# Minibinder variants against the viral A-type inclusion protein from Imperialibacter

Target sequence: MAMKMKKVVFLLFMVATATACSNEQKEQKDALMAEVMAAHDEVMPKMGELRKTAKALQAKADSLAALTDQDFSAEINTLRQTAKRIEDANEVMMEWMRQFEMPDNEAPIAEVLVYLKDQKEKIDKVKDEMLKSLEEGKALE

Starting binder sequence: SLSPFEKEQIKLYNAFEDSVDLFEEAKEIVEKKGLEEDVKDEVEEIQDMLEELSQMPTTDPEYAYLVAEIQKKLAELYRRIFLLMAQGK

In silico complex, binder last:
């Protein structure tokens, strides 16, 4: 009786400790997912504005190129380069969307956390590039 | 040389074309992820709005409002797609 009670108490302690670790990892997963979603939700409404800005820069470059009596090549190059940077940032976001997959429900939580940390880093870089290229493009508009 | 009015009409039409492109890209992701049934109503609504806009002259006072509304719906659709992906759909 006393030996069985000590084993039960030890087992309950081990289960409680393991449950606390599992809850912490689940909370970290939920936080990473919330951060990934926040980055996505910040920039996806700007996709139209990004496309509009890139088109405006290309149109401005085309107008300058049509003025054959002056050399605007440096400004034309800057406009086209910035427009391409915006277009490339949009494509990287779309590719990120295509490649992102939530890991299987049965995947080990440690592997899920590694994947989500990597995906968060990737989408944060895409977001920063979209916002920076947009800011630069609007200044040239 | 284009007038300010003509420049605005071109910008509105370009915004329509951009919305079509974003919508086709969203549908491509929906198909790749197998989410067609989950977002059917959202896709049908945007499709109907784009069809209405495609038959409207850019000089119609409703054009700018519908383009803006479509872009809001597209952002909501992309968010919905991502929420479904996050749930393991």
């Amino acid at each position: 009786m006393a030996m069985k009670m000590k084993k039960v108490v030890f087992l309950l302690f081990m289960v409680a400790t393991a449950t606390a670790c599992s809850n912490e990892q689940k909370e970290q997963k939920d936080a990473l997912m919330a951060e990934v979603m926040a980055a996505h939700d910040e920039v996806m409404p700007k996709m139209g504005e990004l496309r509009k800005t890139a088109k405006a820069l290309q149109a401005k470059a085309d107008s300058l190129a049509a003025l054959t009596d002056q050399d605007f090549s440096a400004e034309i190059n800057t406009l086209r380069q910035t427009a391409k940077r915006i277009e490339d940032a949009n494509e990287v976001m779309m590719e990120w969307m295509r490649q992102f997959e939530m890991p299987d429900n049965e995947a080990p939580i440690a592997e899920v956390l590694v994947y989500l940390k990597d995906q968060k880093e990737k989408i944060d870089k895409v977001k920063d590039e979209m916002l920076k290229s947009l800011e630069e493009g609007k200044a040239l508009e | 040389s284009l007038s300010p009015f003509e420049k605005e009409q071109i910008k509105l039409y370009n915004a329509f074309e951009d919305s079509v492109d974003l919508f086709e890209e969203a549908k491509e992701i929906v198909e790749k992820k197998g989410l067609e049934e989950d977002v059917k109503d959202e896709v049908e609504e945007i499709q109907d709005m784009l069809e209405e806009l495609s038959q409207m002259p850019t000089t119609d006072p409703e054009y700018a409002y519908l383009v803006a509304e479509i872009q809001k719906k597209l952002a909501e659709l992309y968010r919905r797609i991502f929420l479904l992906m996050a749930q393991g759909k």

None of these binders has been made or tested; every structure and binding effect is a prediction.

## The contacts around target Gly48, Arg51 and Lys55

We begin on the binder's first helix with D18Y, and predicted binding is sharply reduced. Asp18 lies against target Arg51 and Lys55 and forms a salt bridge with the lysine. With tyrosine there, the binder has no reliable placement on the target. A bulky, neutral ring is probably a poor substitute for a carboxylate beside these positive charges.

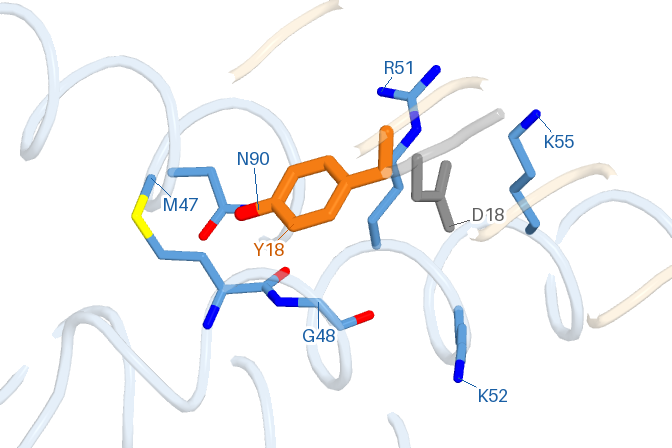
D18Y, with the old side chain in gray, the new one in orange, and target Met47, Gly48, Arg51, Lys52, Lys55 and Asn90 in blue. Dashes in these pictures mark polar contacts in a single prediction; the text goes by what most predictions agree on, which may be fewer bonds.

Now take D18K/Y78H, which comes out far behind the starting design in the prediction. It removes the same salt bridge and replaces binder Tyr78, which rests on target Met44 and Met94. No trustworthy complex emerges. Charge repulsion at position 18 and poorer packing at 78 are both plausible, but we cannot separate them here.

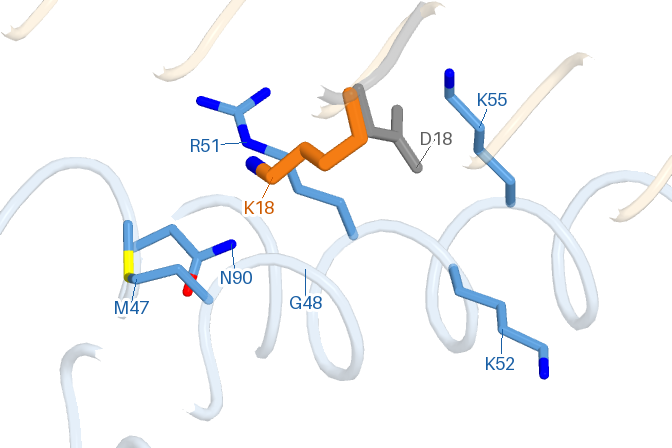
D18K, laid onto the earlier design's pose, with target Met47, Gly48, Arg51, Lys52, Lys55 and Asn90.

With Q71V, on the binder's third helix, computed binding goes down. Gln71 only grazes target Gly48, and valine makes no consistent contact. So small a difference does little to explain the result, and the starting design remains the running best.

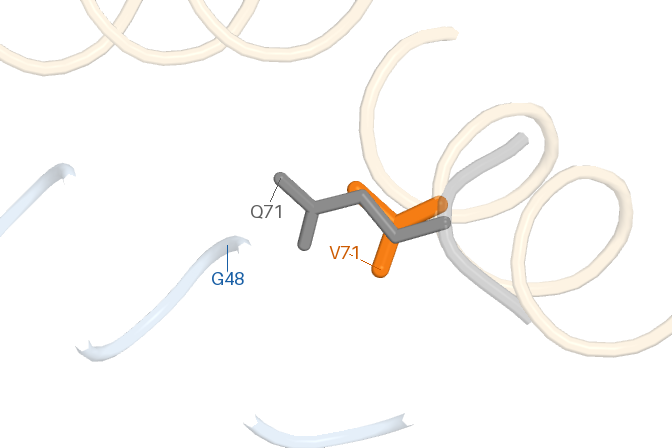
Q71V, shown with target Gly48.

Back on the first helix, we have E25Q, and predicted binding is improved. Binder Glu25 forms a salt bridge with target Arg51 and leans on Met94; glutamine keeps only the methionine contact. Why might giving up a salt bridge help? Perhaps a neutral amide is easier than a charge to shield from water beside a methionine. This variant becomes the running best.

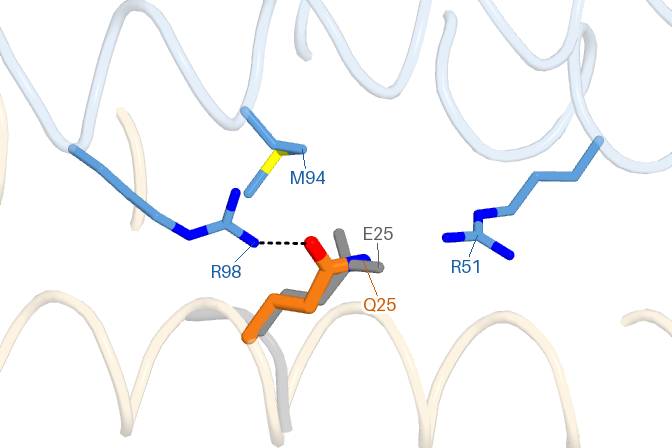
E25Q beside target Arg51, Met94 and Arg98.

## The hydrophobic surface around target Met94 and Phe100

Next comes F82W, which underperforms the running best by a wide margin in silico. Binder Phe82 nestles among target Met33, Val36, Met37, His40, Trp96 and Phe100, a largely hydrophobic pocket. The tryptophan variant cannot be placed with confidence, which suggests that its larger ring system does not fit.

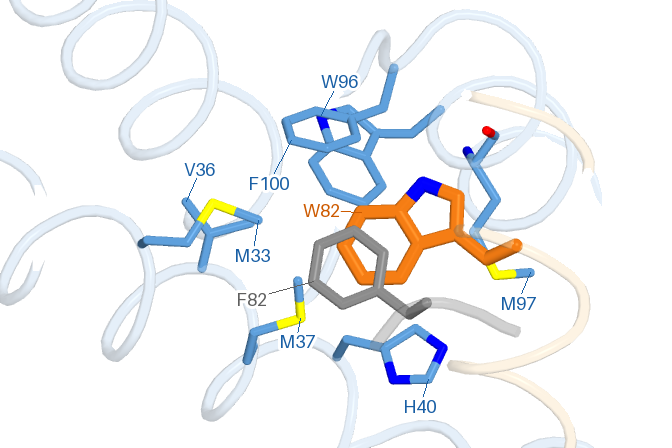
F82W among target Met33, Val36, Met37, His40, Trp96, Met97 and Phe100.

One helical turn along, M85V leaves predicted binding essentially unchanged. Both side chains touch target Phe100, although elsewhere binder Ile29 loses contact with target Met97. A smaller hydrophobic residue seems adequate here, but it offers no gain, and Met85 stays.

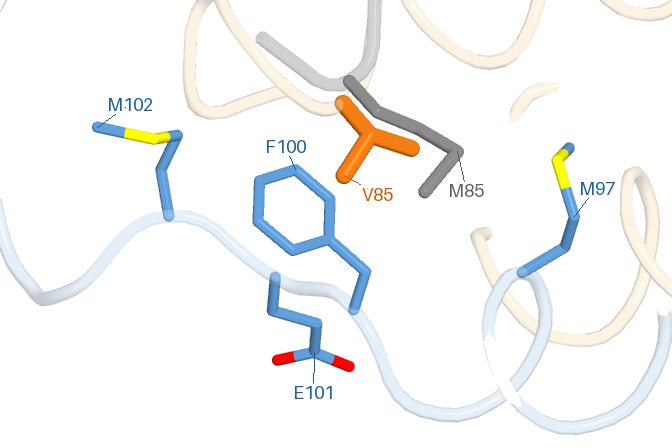
M85V with target Met97, Phe100, Glu101 and Met102.

What about Q71I/Y78H? Computed binding goes down steeply. In the running best, Gln71 has no lasting contact, while Tyr78 lies across target Met44, Met94 and Met97. The variant has no dependable bound structure. We might suspect the smaller, more polar histidine, since it also appears in D18K/Y78H, but neither pair isolates it.

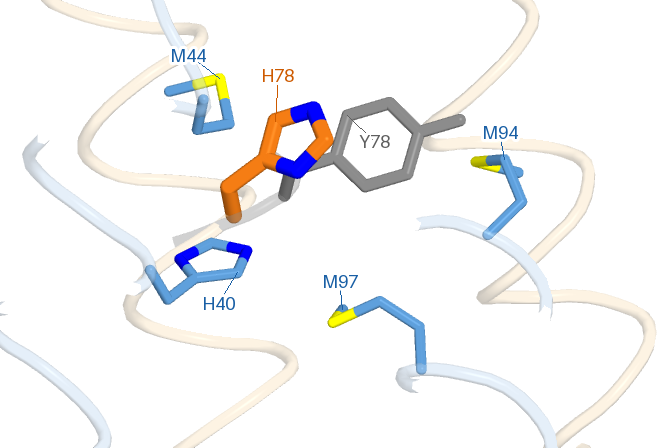
Y78H with target His40, Met44, Met94 and Met97.

We return to the pocket with F82L, which comes out far ahead in the prediction. Leucine no longer reaches target Val36 but keeps Met33, Met37, His40, Trp96 and Phe100. Binder Ala86 now meets target Met33, while binder Ile29 and Tyr78 lose touch with target Met97. One reading is that a more compact hydrophobic side chain lets the helix settle more comfortably. The running best now carries E25Q/F82L.

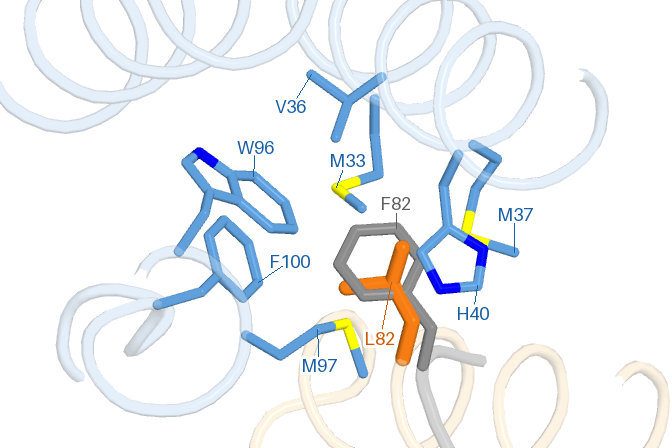
F82L among target Met33, Val36, Met37, His40, Trp96, Met97 and Phe100.

## The surface around target Pro45, Met47 and Met94

With A75G, predicted binding is reduced. The methyl group of binder Ala75 rests on target Pro45, and glycine has no side chain to maintain that contact. Glycine also tends to destabilize helices, so both effects may contribute.

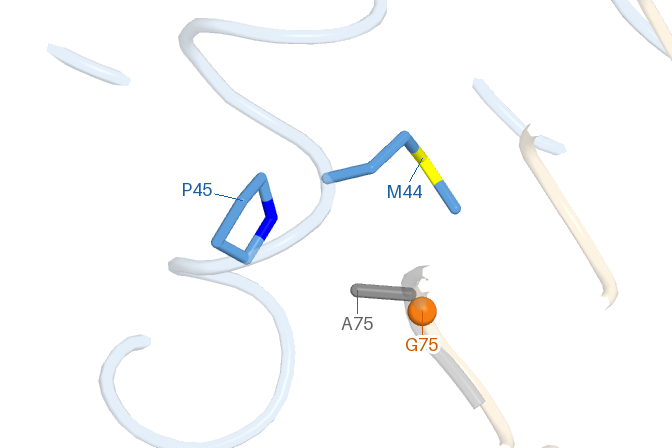
A75G opposite target Met44 and Pro45.

On the first helix, L22E underperforms in silico. Binder Leu22 presses against target Met47 and Arg51, whereas glutamate merely brushes those residues and Gly48. The surrounding contacts also shift. Binder Asp18 and Asp21 lose salt bridges to target Arg51, and binder Gln25 moves its hydrogen bond from target Arg98 to Arg51. Binder Glu28 gains a salt bridge to Arg98, and binder Ile29 regains target Met97, but apparently these do not make up for the losses.

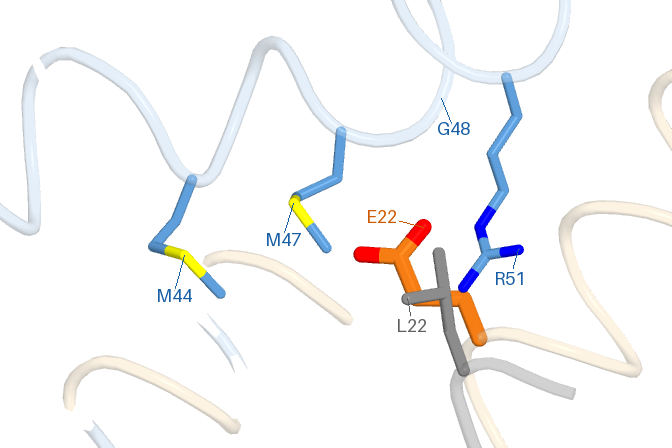
L22E with target Met44, Met47, Gly48 and Arg51.

Consider Q25D, where computed binding goes down. In the running best, Gln25 touches target Met94 and hydrogen-bonds to Arg98; aspartate keeps only Met94. Elsewhere, binder Asp18 gains contact with target Lys55, and binder Lys32 and Lys33 with target Arg98, while binder Leu82 loses target Met33. Glutamine is now predicted to do better than either acid, which suggests that this position prefers a neutral side chain.

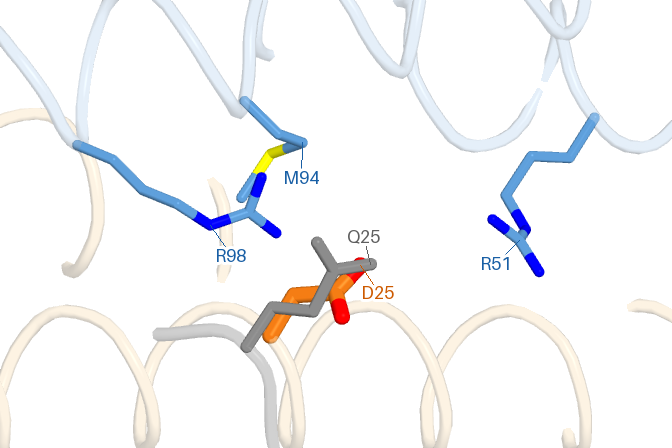
Q25D beside target Arg51, Met94 and Arg98.

## Along the binder's third helix

The pair A75W/L82Y falls far behind the running best in the prediction. It enlarges both the alanine facing target Pro45 and the leucine in the pocket by target Trp96 and Phe100, and the bound arrangement becomes uncertain. Crowding at either site could be responsible, as could burial of the tyrosine hydroxyl.

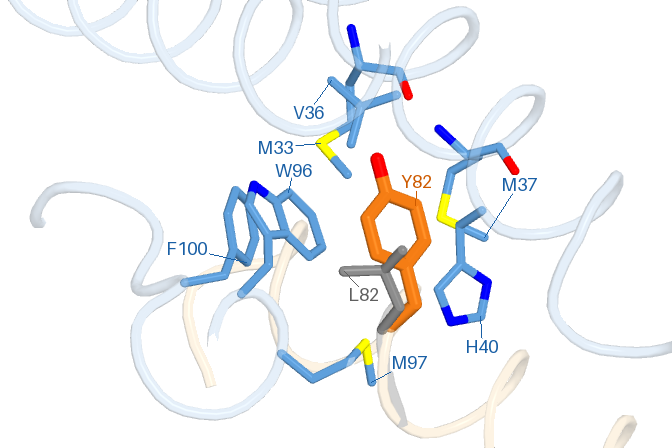
L82Y, laid onto the earlier design's pose, with target Met33, Val36, Met37, His40, Trp96, Met97 and Phe100.

With Q71H, predicted binding stays about the same. Histidine, like glutamine, just skims target Gly48, so binder position 71 appears peripheral. The earlier result with valine may reflect how poorly beta-branched residues suit a helix. Gln71 is retained.

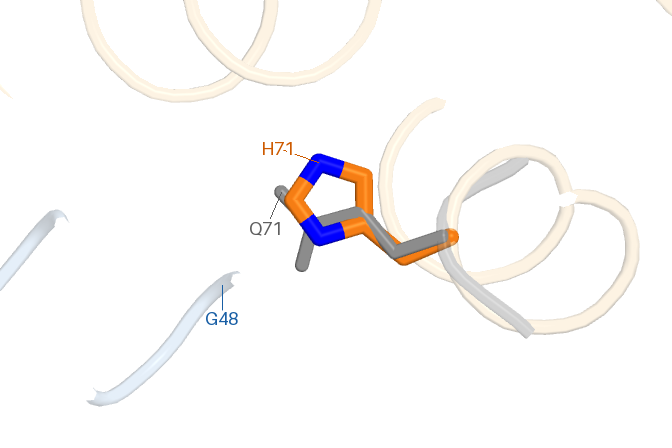
Q71H, shown with target Gly48.

Now look at Y78R: predicted binding is greatly reduced. Binder Tyr78 covers target Met44 and Met94, and with arginine we get no credible complex. Methionines pair well with aromatic rings, and a charge is probably costly between them. Together with the histidine variants, this points toward a large, mostly nonpolar ring at this position.

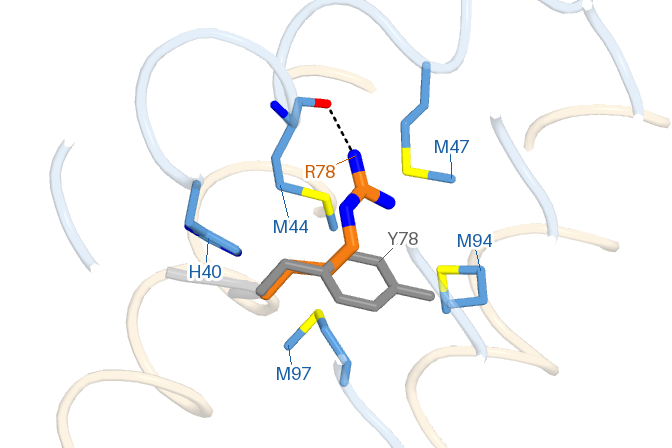
Y78R with target His40, Met44, Met47, Met94 and Met97.

Then we have R79K/A86L, which outperforms the running best in silico. Binder Arg79 forms a salt bridge with target Asp41; lysine loses the bridge but still touches Asp41 and adds Pro45. Where binder Ala86 reaches only target Met33, leucine also reaches Met37 and Phe100. Meanwhile, binder Tyr78 regains target Met97, and binder Leu82 gives up target Met33. Broader hydrophobic coverage is a reasonable explanation, although neither mutation can be credited alone. Both are carried forward.

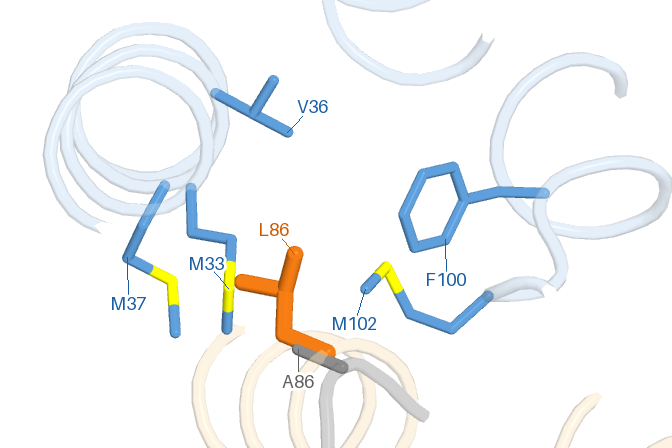
A86L with target Met33, Val36, Met37, Phe100 and Met102.

On that background, L82G sends computed binding down sharply. Binder Leu82 sits against target Met37, His40, Trp96 and Phe100, while glycine scarcely reaches Met37 and His40. Binder Asn14 also loses target Lys55. Binder Ile29 picks up target Met94, and target Met97 gains a contact from binder Met85 and a backbone hydrogen bond from binder Lys33. Presumably none of this compensates for an emptied pocket.

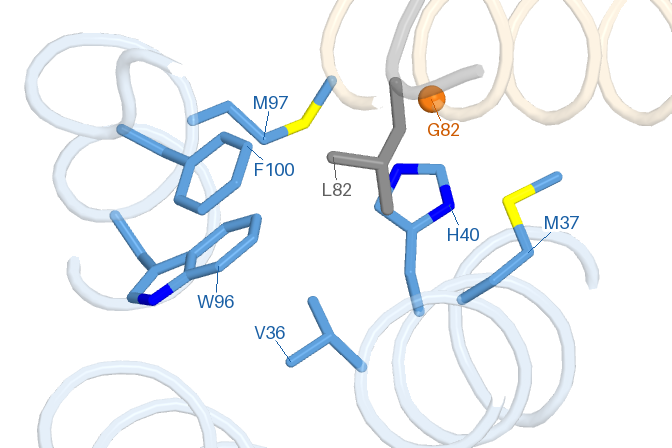
L82G among target Val36, Met37, His40, Trp96, Met97 and Phe100.

## The whole interface

The best design overall carries E25Q/R79K/F82L/A86L, and it comes out far ahead of the start in the prediction, with a confidently modelled interface.

Final binder sequence: SLSPFEKEQIKLYNAFEDSVDLFEQAKEIVEKKGLEEDVKDEVEEIQDMLEELSQMPTTDPEYAYLVAEIQKKLAELYKRILLLMLQGK

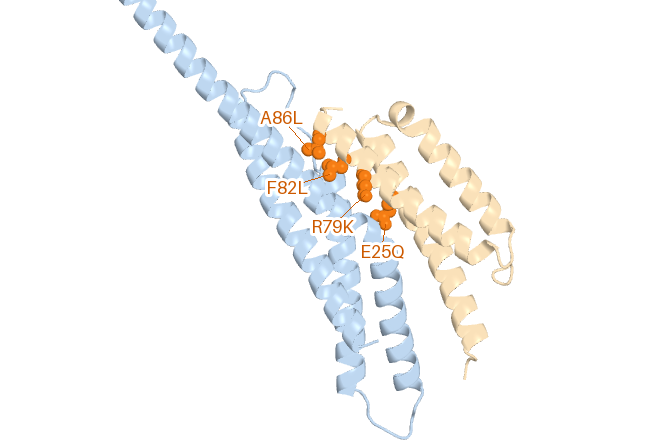
The final complex, with the target in pale blue, the binder in pale orange, and side chains that differ from the start as orange spheres.

So what does this target want from a binder? On the third helix, the predictions favor hydrophobic side chains of well-matched size. Leucine is preferred at 82, against target Met37, His40, Trp96 and Phe100. Binder Tyr78 covers target Met44, Met94 and Met97, and binder Ala75 meets target Pro45. Binder Lys79 and Leu86 are favored as a pair, with the leucine extending over target Met33, Met37 and Phe100.

On the first helix, the predictions favor a mixed surface: aspartate at 18 beside target Arg51 and Lys55, leucine at 22 against target Met47 and Arg51, and neutral glutamine at 25 by target Met94 and Arg98.

They advise against tryptophan or glycine at binder position 82, arginine at 78, glycine at 75, valine at 71, tyrosine at 18, and acids at 22 or 25. Even with a target arginine nearby, predicted binding is better when the side chains lying on these methionines are uncharged.